Side-chain changes in a minibinder against a glycerol-3-phosphate responsive antiterminator

Target, the antiterminator from Chloroflexota: MRTQTSKAKLNSSLQYKIIPIVENRLHFARVFETPHIRTLLLRHCNLFELTTFLQRAQQREITTYVNVDQIDGIHPDEAGLTYLADHFHIHGIVSNHARVLALGKQCGLKTIQRIFAVDSTGLEMSLESVNTCDVDLLDISPALVLPHLVMRSPLPFIASGLLYTAQQIEATLLAGAEGVAVSSPDLWS

Starting binder, 64 residues: MSRFEEIVENVEDYKMLASIIMKAVKKAKRDGKADSNEEALEVAFERIGESENLEELDEELDNS

Predicted starting complex, target first:
């Protein structure tokens, strides 16, 4: 098979590390046109959109994560998280709030804590504050700055934010991210 | 697309941009314009988007 050598295109062996960030119906339709996608992150949508997206994702056996801090119509309390877990069978949640992550864990959800990388010292302090009993994975943002920071993560992490090119994605993965969450559909393939 | 996002998409020196972002975040916190890392990033992104010359902004941030 001919190997693609374009610097503008992501190496095909890395495509499975791309996690589409889905915020609307057009994003979601594009996911179904992209056969290697097995995981997605839902955010910035309302309850009705979320319901439709989750039902369709489940039918295709796509692993789903929901940023519960960014969904209109659901409160990320015990009842809301139980509803998502039991009714919609989501795989996990993303939040930057420790209480929400603890509740999600109690509901049997996988938990992703969002951490904002502002400098090496601030990132280190944020990472040291992570309760590893309640958190399965980190989402460190913005991903663009990670290759330029010194960090030791207590958990596996994905990275998100300010990724617009294949080169930026590759640099983020080289910095140690196990996956990258990307808003631009052009980068999903 | 915001002015900041256009800058990020078109920049050739990602290392310089990442450095500018971190400096702008530090300044936002020092100036009392942000109480959280997330807010400090938003302030930094807006400041960078207002800039007409990243090298001049970089120098300004070094001197502040």
């Amino acid at each position: 098979m001919r190997t693609q050598t374009s610097k503008a295109k992501l190496n095909s062996s890395l495509q499975y590390k791309i996690i589409p960030i889905v915020e609307n119906r057009l994003h979601f339709a594009r996911v179904f046109e992209t056969p290697h996608i097995r995981t997605l992150l839902l955010r910035h949508c309302n309850l009705f959109e979320l319901t439709t997206f989750l039902q369709r994702a489940q039918q295709r056996e796509i692993t789903t994560y929901v940023n519960v801090d960014q969904i209109d119509g659901i409160h990320p309390d015990e009842a809301g998280l139980t509803y998502l877990a039991d009714h919609f069978h989501i795989h996990g949640i993303v939040s930057n709030h420790a209480r929400v992550l603890a509740l999600g864990k109690q509901c049997g959800l996988k938990t992703i804590q969002r951490i904002f990388a502002v400098d090496s010292t601030g990132l280190e302090m944020s990472l040291e504050s992570v309760n590893t009993c309640d958190v399965d994975l980190l989402d460190i943002s913005p991903a663009l700055v990670l290759p330029h920071l010194v960090m030791r993560s207590p958990l596996p992490f994905i990275a998100s934010g300010l990724l617009y090119t294949a080169q930026q994605i590759e640099a983020t993965l080289l910095a140690g991210a196990e996956g990258v969450a990307v808003s631009s559909p052009d980068l999903w393939s | 697309m915001s002015r900041f996002e256009e800058i990020v998409e078109n920049v050739e020196d990602y290392k310089m941009l990442a450095s500018i972002i971190m400096k702008a975040v530090k300044k936002a916190k020092r100036d009392g314009k942000a109480d959280s890392n997330e807010e400090a990033l938003e302030v930094a992104f807006e400041r960078i988007g207002e800039s007409e010359n990243l090298e001049e902004l970089d120098e300004e941030l070094d001197n502040s």

The site consists largely of loops, with hydrophobic side chains in abundance. Binder helix 1 lies against target Leu162 and Tyr164, helix 2 against Val118, Leu144, Val145, His148, Leu149 and Gln168, and helix 3 against Phe116, Val118, Pro142 and Leu162. All structures, and all effects of a change on binding, are computed rather than measured. Each round changes the binder, starting from the best design so far.

Round 1 changes glutamate 5, which rests on target Tyr164 from helix 1, to tryptophan. The variant ranks worse and is set aside. It cannot be placed reliably on the target, so a poor fit of the bulky ring is only a guess.

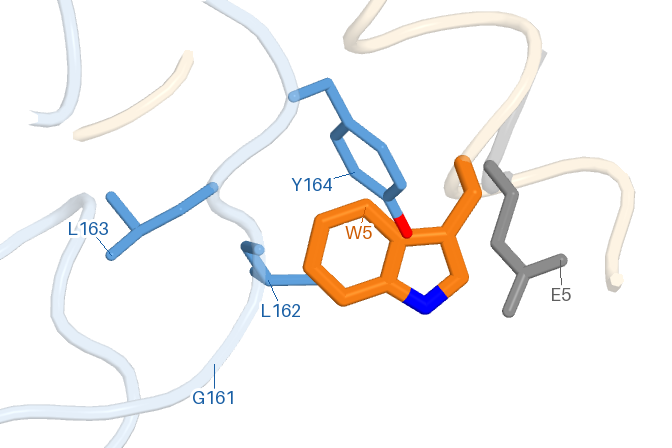
Glutamate 5 to tryptophan, overlaid on the earlier pose near target Leu162 and Tyr164, with the old side chain gray, the new one orange and target residues blue. In every panel, a dashed line is a polar contact in that particular model; the description keeps to bonds found in a majority of the models.

Round 2 changes tyrosine 14, a helix 2 residue touching target Gln168, to proline. The modelled interface improves greatly, and the change is kept. Pro14 only grazes target His148, but binder Val8 gains a contact with target Leu144. Proline often suits the beginning of a helix, and removing the large ring may let helix 1 settle closer.

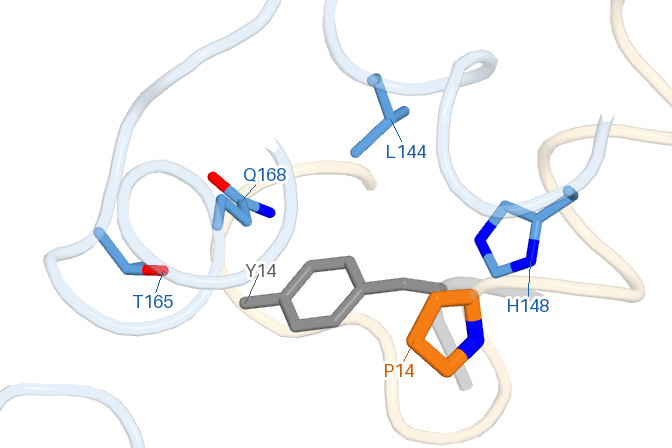
Tyrosine 14 to proline, with target Leu144, His148 and Gln168.

Round 3 changes valine 25, which meets target Val118 from helix 2, to alanine. The modelled interaction gets stronger, so Ala25 is carried forward with Pro14. Alanine still touches Val118, while binder Val8 gains contact with target Leu162, binder Ile21 meets target Val145, and binder Asn37 forms a hydrogen bond to the backbone of target Phe116. A smaller, helix-favoring residue probably allows closer seating across the site.

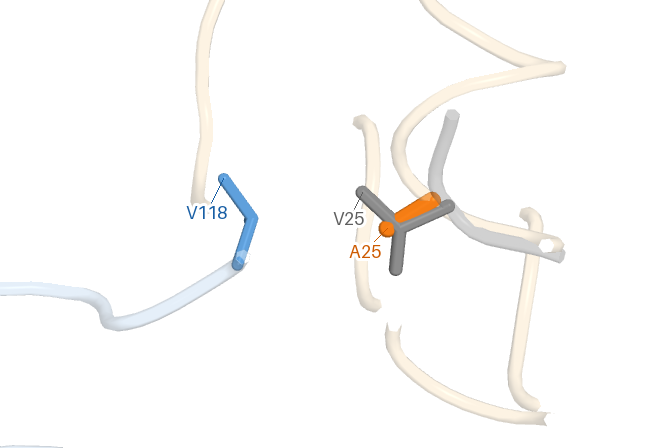
Valine 25 to alanine, beside target Val118.

Round 4 changes glutamate 9 to aspartate. The glutamate, on helix 1, lies against target Tyr164 and forms a salt bridge with target Lys7. This variant ranks far worse. Asp9 merely brushes Lys7, Tyr164 and Thr165, and binder Val8 loses its backbone hydrogen bond to target Gln168. Keeping the negative charge on a shorter side chain is apparently not enough.

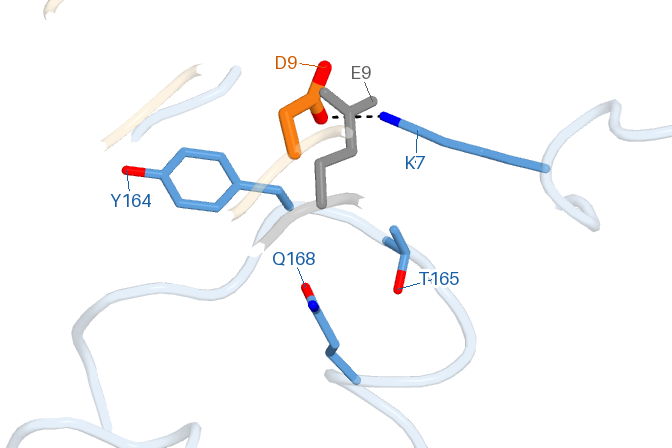
Glutamate 9 to aspartate, with target Lys7, Tyr164, Thr165 and Gln168.

Round 5 makes two changes in helix 3, asparagine 37 to glutamate and leucine 41 to valine. Both original residues touch target Phe116 and Val118; Asn37 also bonds to the Phe116 backbone, and Leu41 reaches target Pro142. The pair ranks far worse. No dependable pose emerges. Glutamate lacks the amide's hydrogen-bond donor and valine has less reach than leucine, but neither change can be blamed individually.

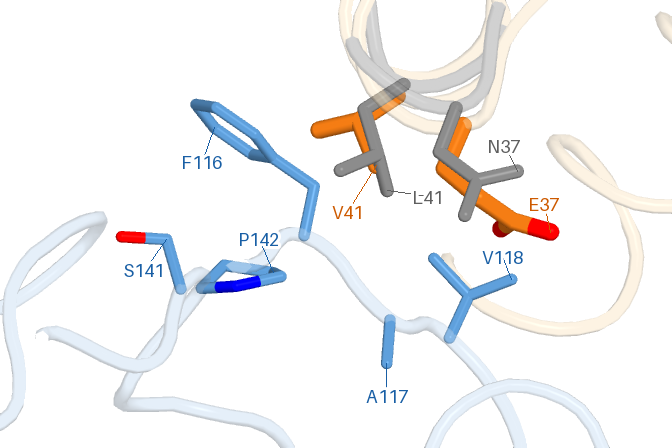
Asparagine 37 to glutamate and leucine 41 to valine, with target Phe116, Val118 and Pro142.

Round 6 changes lysine 15, which lies against target His148 from helix 2, to isoleucine. The modelled interaction gets much weaker. Ile15 still touches His148, so the contacts do not explain the loss.

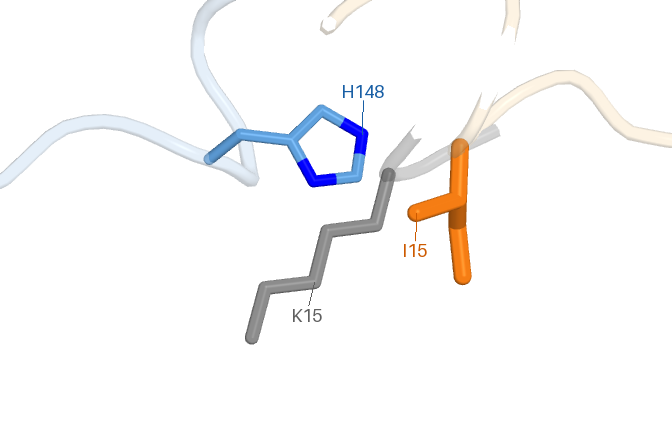
Lysine 15 to isoleucine, beside target His148.

Round 7 changes leucine 17, the helix 2 partner of target Leu144, to proline. The modelled interface deteriorates sharply. Pro17 scarcely reaches Leu144, the binder shifts, and its Val8 loses both the contact with target Leu162 and the hydrogen bond to target Gln168. About a turn further into the helix than position 14, proline probably disrupts backbone hydrogen bonding as well as removing hydrophobic surface.

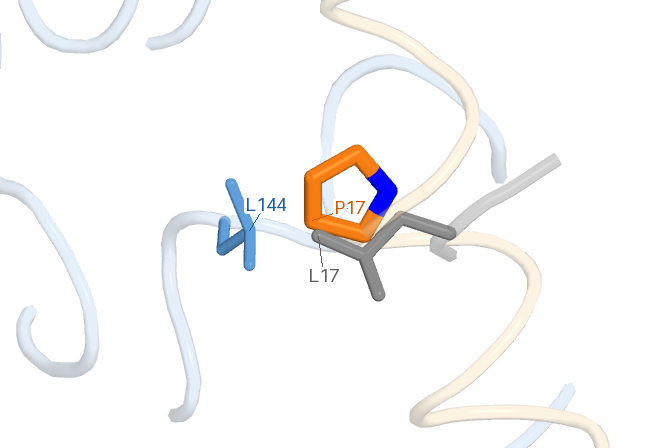
Leucine 17 to proline, beside target Leu144.

Round 8 changes methionine 22, which touches target Val118 and Leu149 from helix 2, to leucine. The result ranks worse. Leu22 keeps both neighbors and also meets target Val145, so lost contact is not the explanation. The flexible, unbranched methionine may fit this hydrophobic patch more comfortably.

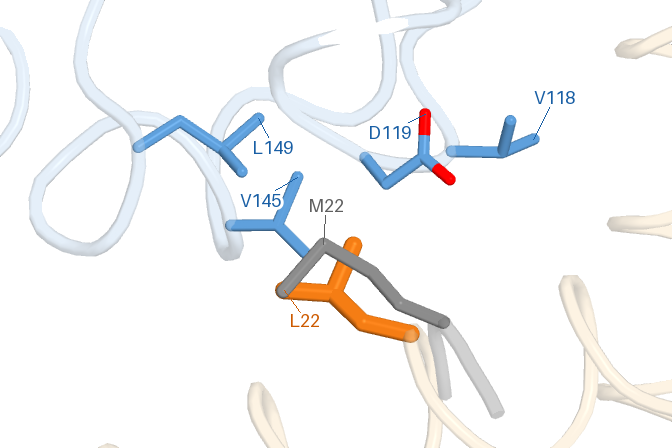
Methionine 22 to leucine, with target Val118, Val145 and Leu149.

Round 9 changes glutamate 9, the partner of target Lys7 and Tyr164, to asparagine. The modelled interaction becomes far weaker. Asn9 stays on Tyr164, but the salt bridge disappears and binder Val8 loses target Leu162. As with aspartate, a short polar side chain here seems to disturb the neighboring valine.

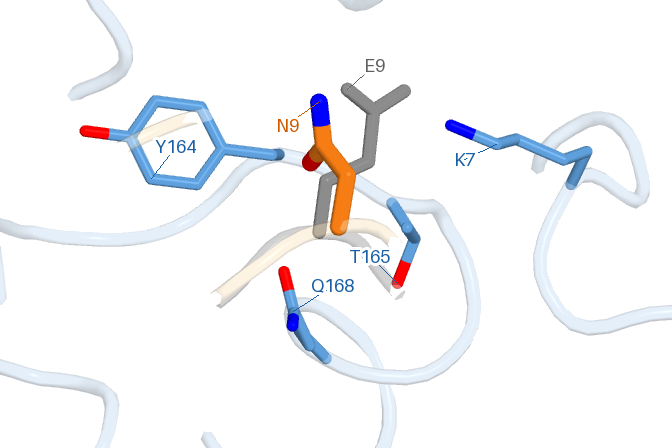
Glutamate 9 to asparagine, with target Lys7 and Tyr164.

Round 10 changes the same glutamate 9, beside target Lys7 and Tyr164, to alanine. The ranking is essentially unchanged, and the best design so far retains glutamate. Ala9 touches Tyr164 without any salt bridge, which suggests that the charge pair is dispensable. Glutamate and alanine both favor helices more than aspartate and asparagine do, so local helix shape may be what matters.

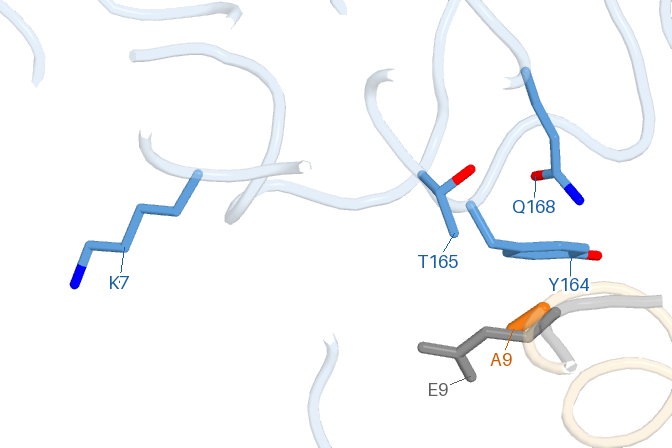
Glutamate 9 to alanine, with target Lys7 and Tyr164.

Round 11 combines methionine 22 to tryptophan with glutamate 38 to tyrosine. Met22 sits against target Val118 and Leu149, and Glu38, on helix 3, against target Phe116. The combination ranks far worse. Its position on the target is uncertain. The added rings may crowd the interface, though their separate effects are unknown.

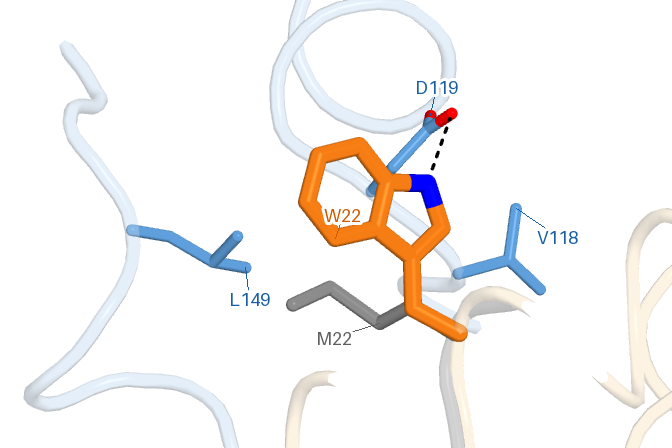
Methionine 22 to tryptophan, with target Val118, Asp119 and Leu149.

Round 12 changes phenylalanine 45, which rests on target Leu162 from helix 3, to leucine. The modelled interface deteriorates markedly. Leu45 still meets Leu162, but binder Leu41 loses target Phe116 and Val118. The effect appears to spread along helix 3 to the contacts one turn away.

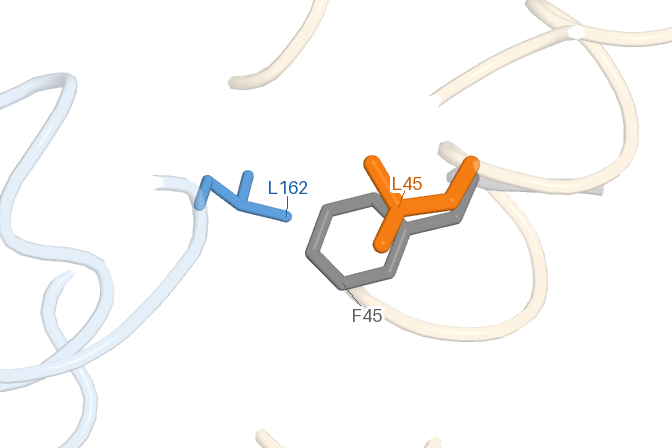
Phenylalanine 45 to leucine, beside target Leu162.

Round 13 changes glutamate 5, which lies on target Tyr164, to leucine. The modelled interaction gets weaker. Leu5 makes only glancing contact with the tyrosine. Taken with the tryptophan result, this suggests that a flexible polar side chain suits the position better than a hydrophobic one.

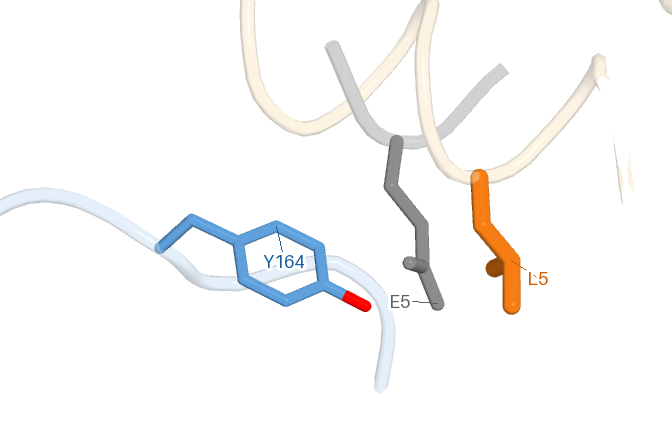
Glutamate 5 to leucine, beside target Tyr164.

Round 14 changes lysine 15, the neighbor of target His148, to phenylalanine. This design ranks far worse. Phe15 keeps the contact and binder Met22 now touches His148 too, so the contacts again offer no explanation. Since both hydrophobic replacements fare badly, lysine's charge or flexibility may be important.

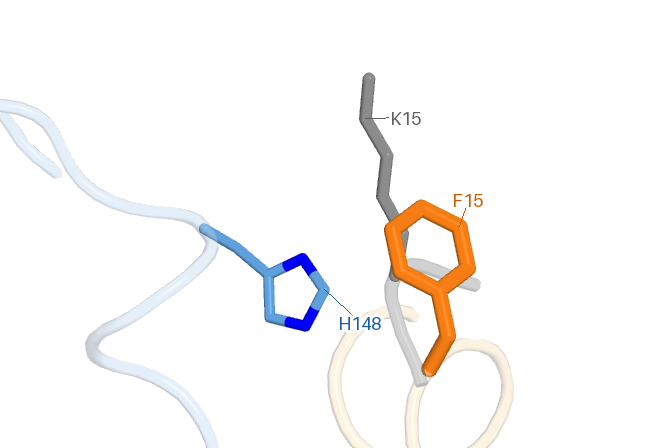
Lysine 15 to phenylalanine, beside target His148.

Round 15 pairs phenylalanine 4 to leucine with phenylalanine 45 to asparagine. The two rings meet target Leu162 from helices 1 and 3. The modelled interface improves, and both changes are kept. Leu4 maintains the contact, whereas Asn45 hardly reaches Leu162. Less bulk around that residue may ease packing, but leucine alone at position 45 fares poorly, so size is not the whole explanation. Neither change can be credited separately.

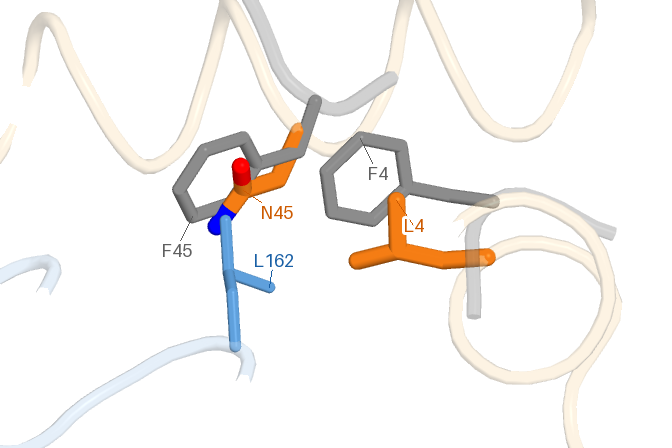
Phenylalanine 4 to leucine and phenylalanine 45 to asparagine, around target Leu162.

Round 16 changes leucine 41, which contacts target Phe116, Val118 and Pro142, to phenylalanine. The modelled interaction holds about steady, and leucine stays. Phe41 keeps those contacts and adds target Ala117; binder Glu38 gains a hydrogen bond to target Gln70, while binder Asn37 loses its bond to the Phe116 backbone. The gains and the loss may roughly cancel.

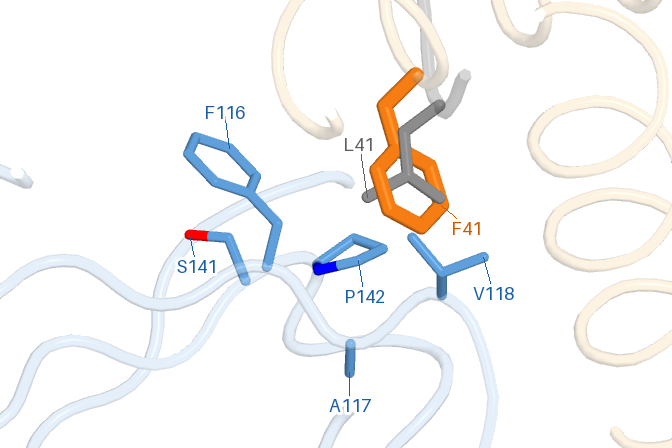
Leucine 41 to phenylalanine, with target Phe116, Ala117, Val118 and Pro142.

The best design overall comes from round 15 and carries Leu4, Pro14, Ala25 and Asn45. It ranks far better than the start, and its interface is predicted with confidence.

Its sequence is: MSRLEEIVENVEDPKMLASIIMKAAKKAKRDGKADSNEEALEVANERIGESENLEELDEELDNS

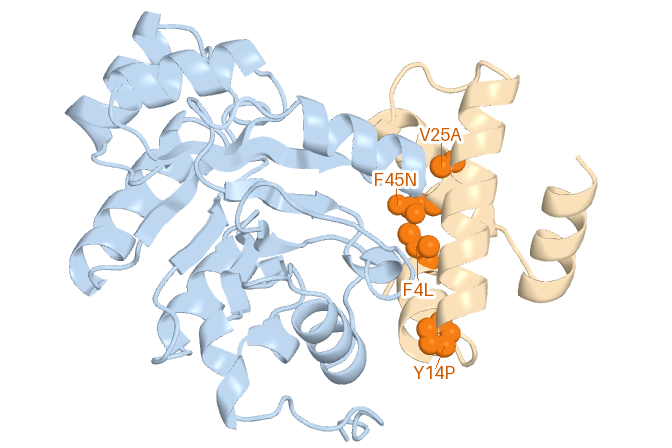
The final complex, with the target pale blue, the binder pale orange and side chains that differ from the start as orange spheres.

Against this target, the predictions favor a binder face of small and medium hydrophobic side chains. On helix 1, Leu4 and Val8 cover target Leu162, and Val8 also reaches Leu144 and Tyr164. On helix 2, Leu17, Ala18 and Ile21 cover target Leu144 and Val145, while a flexible Met22 and a small Ala25 meet Val118. On helix 3, either leucine or phenylalanine at position 41 serves against target Phe116, Val118 and Pro142. Proline is favored at position 14, and Asn45 in combination with Leu4.

Polar contacts complete the modelled interface, although their individual worth is untested: binder Asn37 bonds to the target Phe116 backbone, Glu38 to target Asn96 and the Val8 backbone to target Gln168, and Lys26 pairs with target Asp119. The predictions also favor glutamate at position 5, lysine at 15 and a helix-friendly glutamate or alanine at 9. They disfavor hydrophobic replacements at 5 and 15, aspartate or asparagine at 9, proline at 17, leucine at 22, leucine at 45 alongside Phe4, and the pairs Glu37 with Val41 and Trp22 with Tyr38.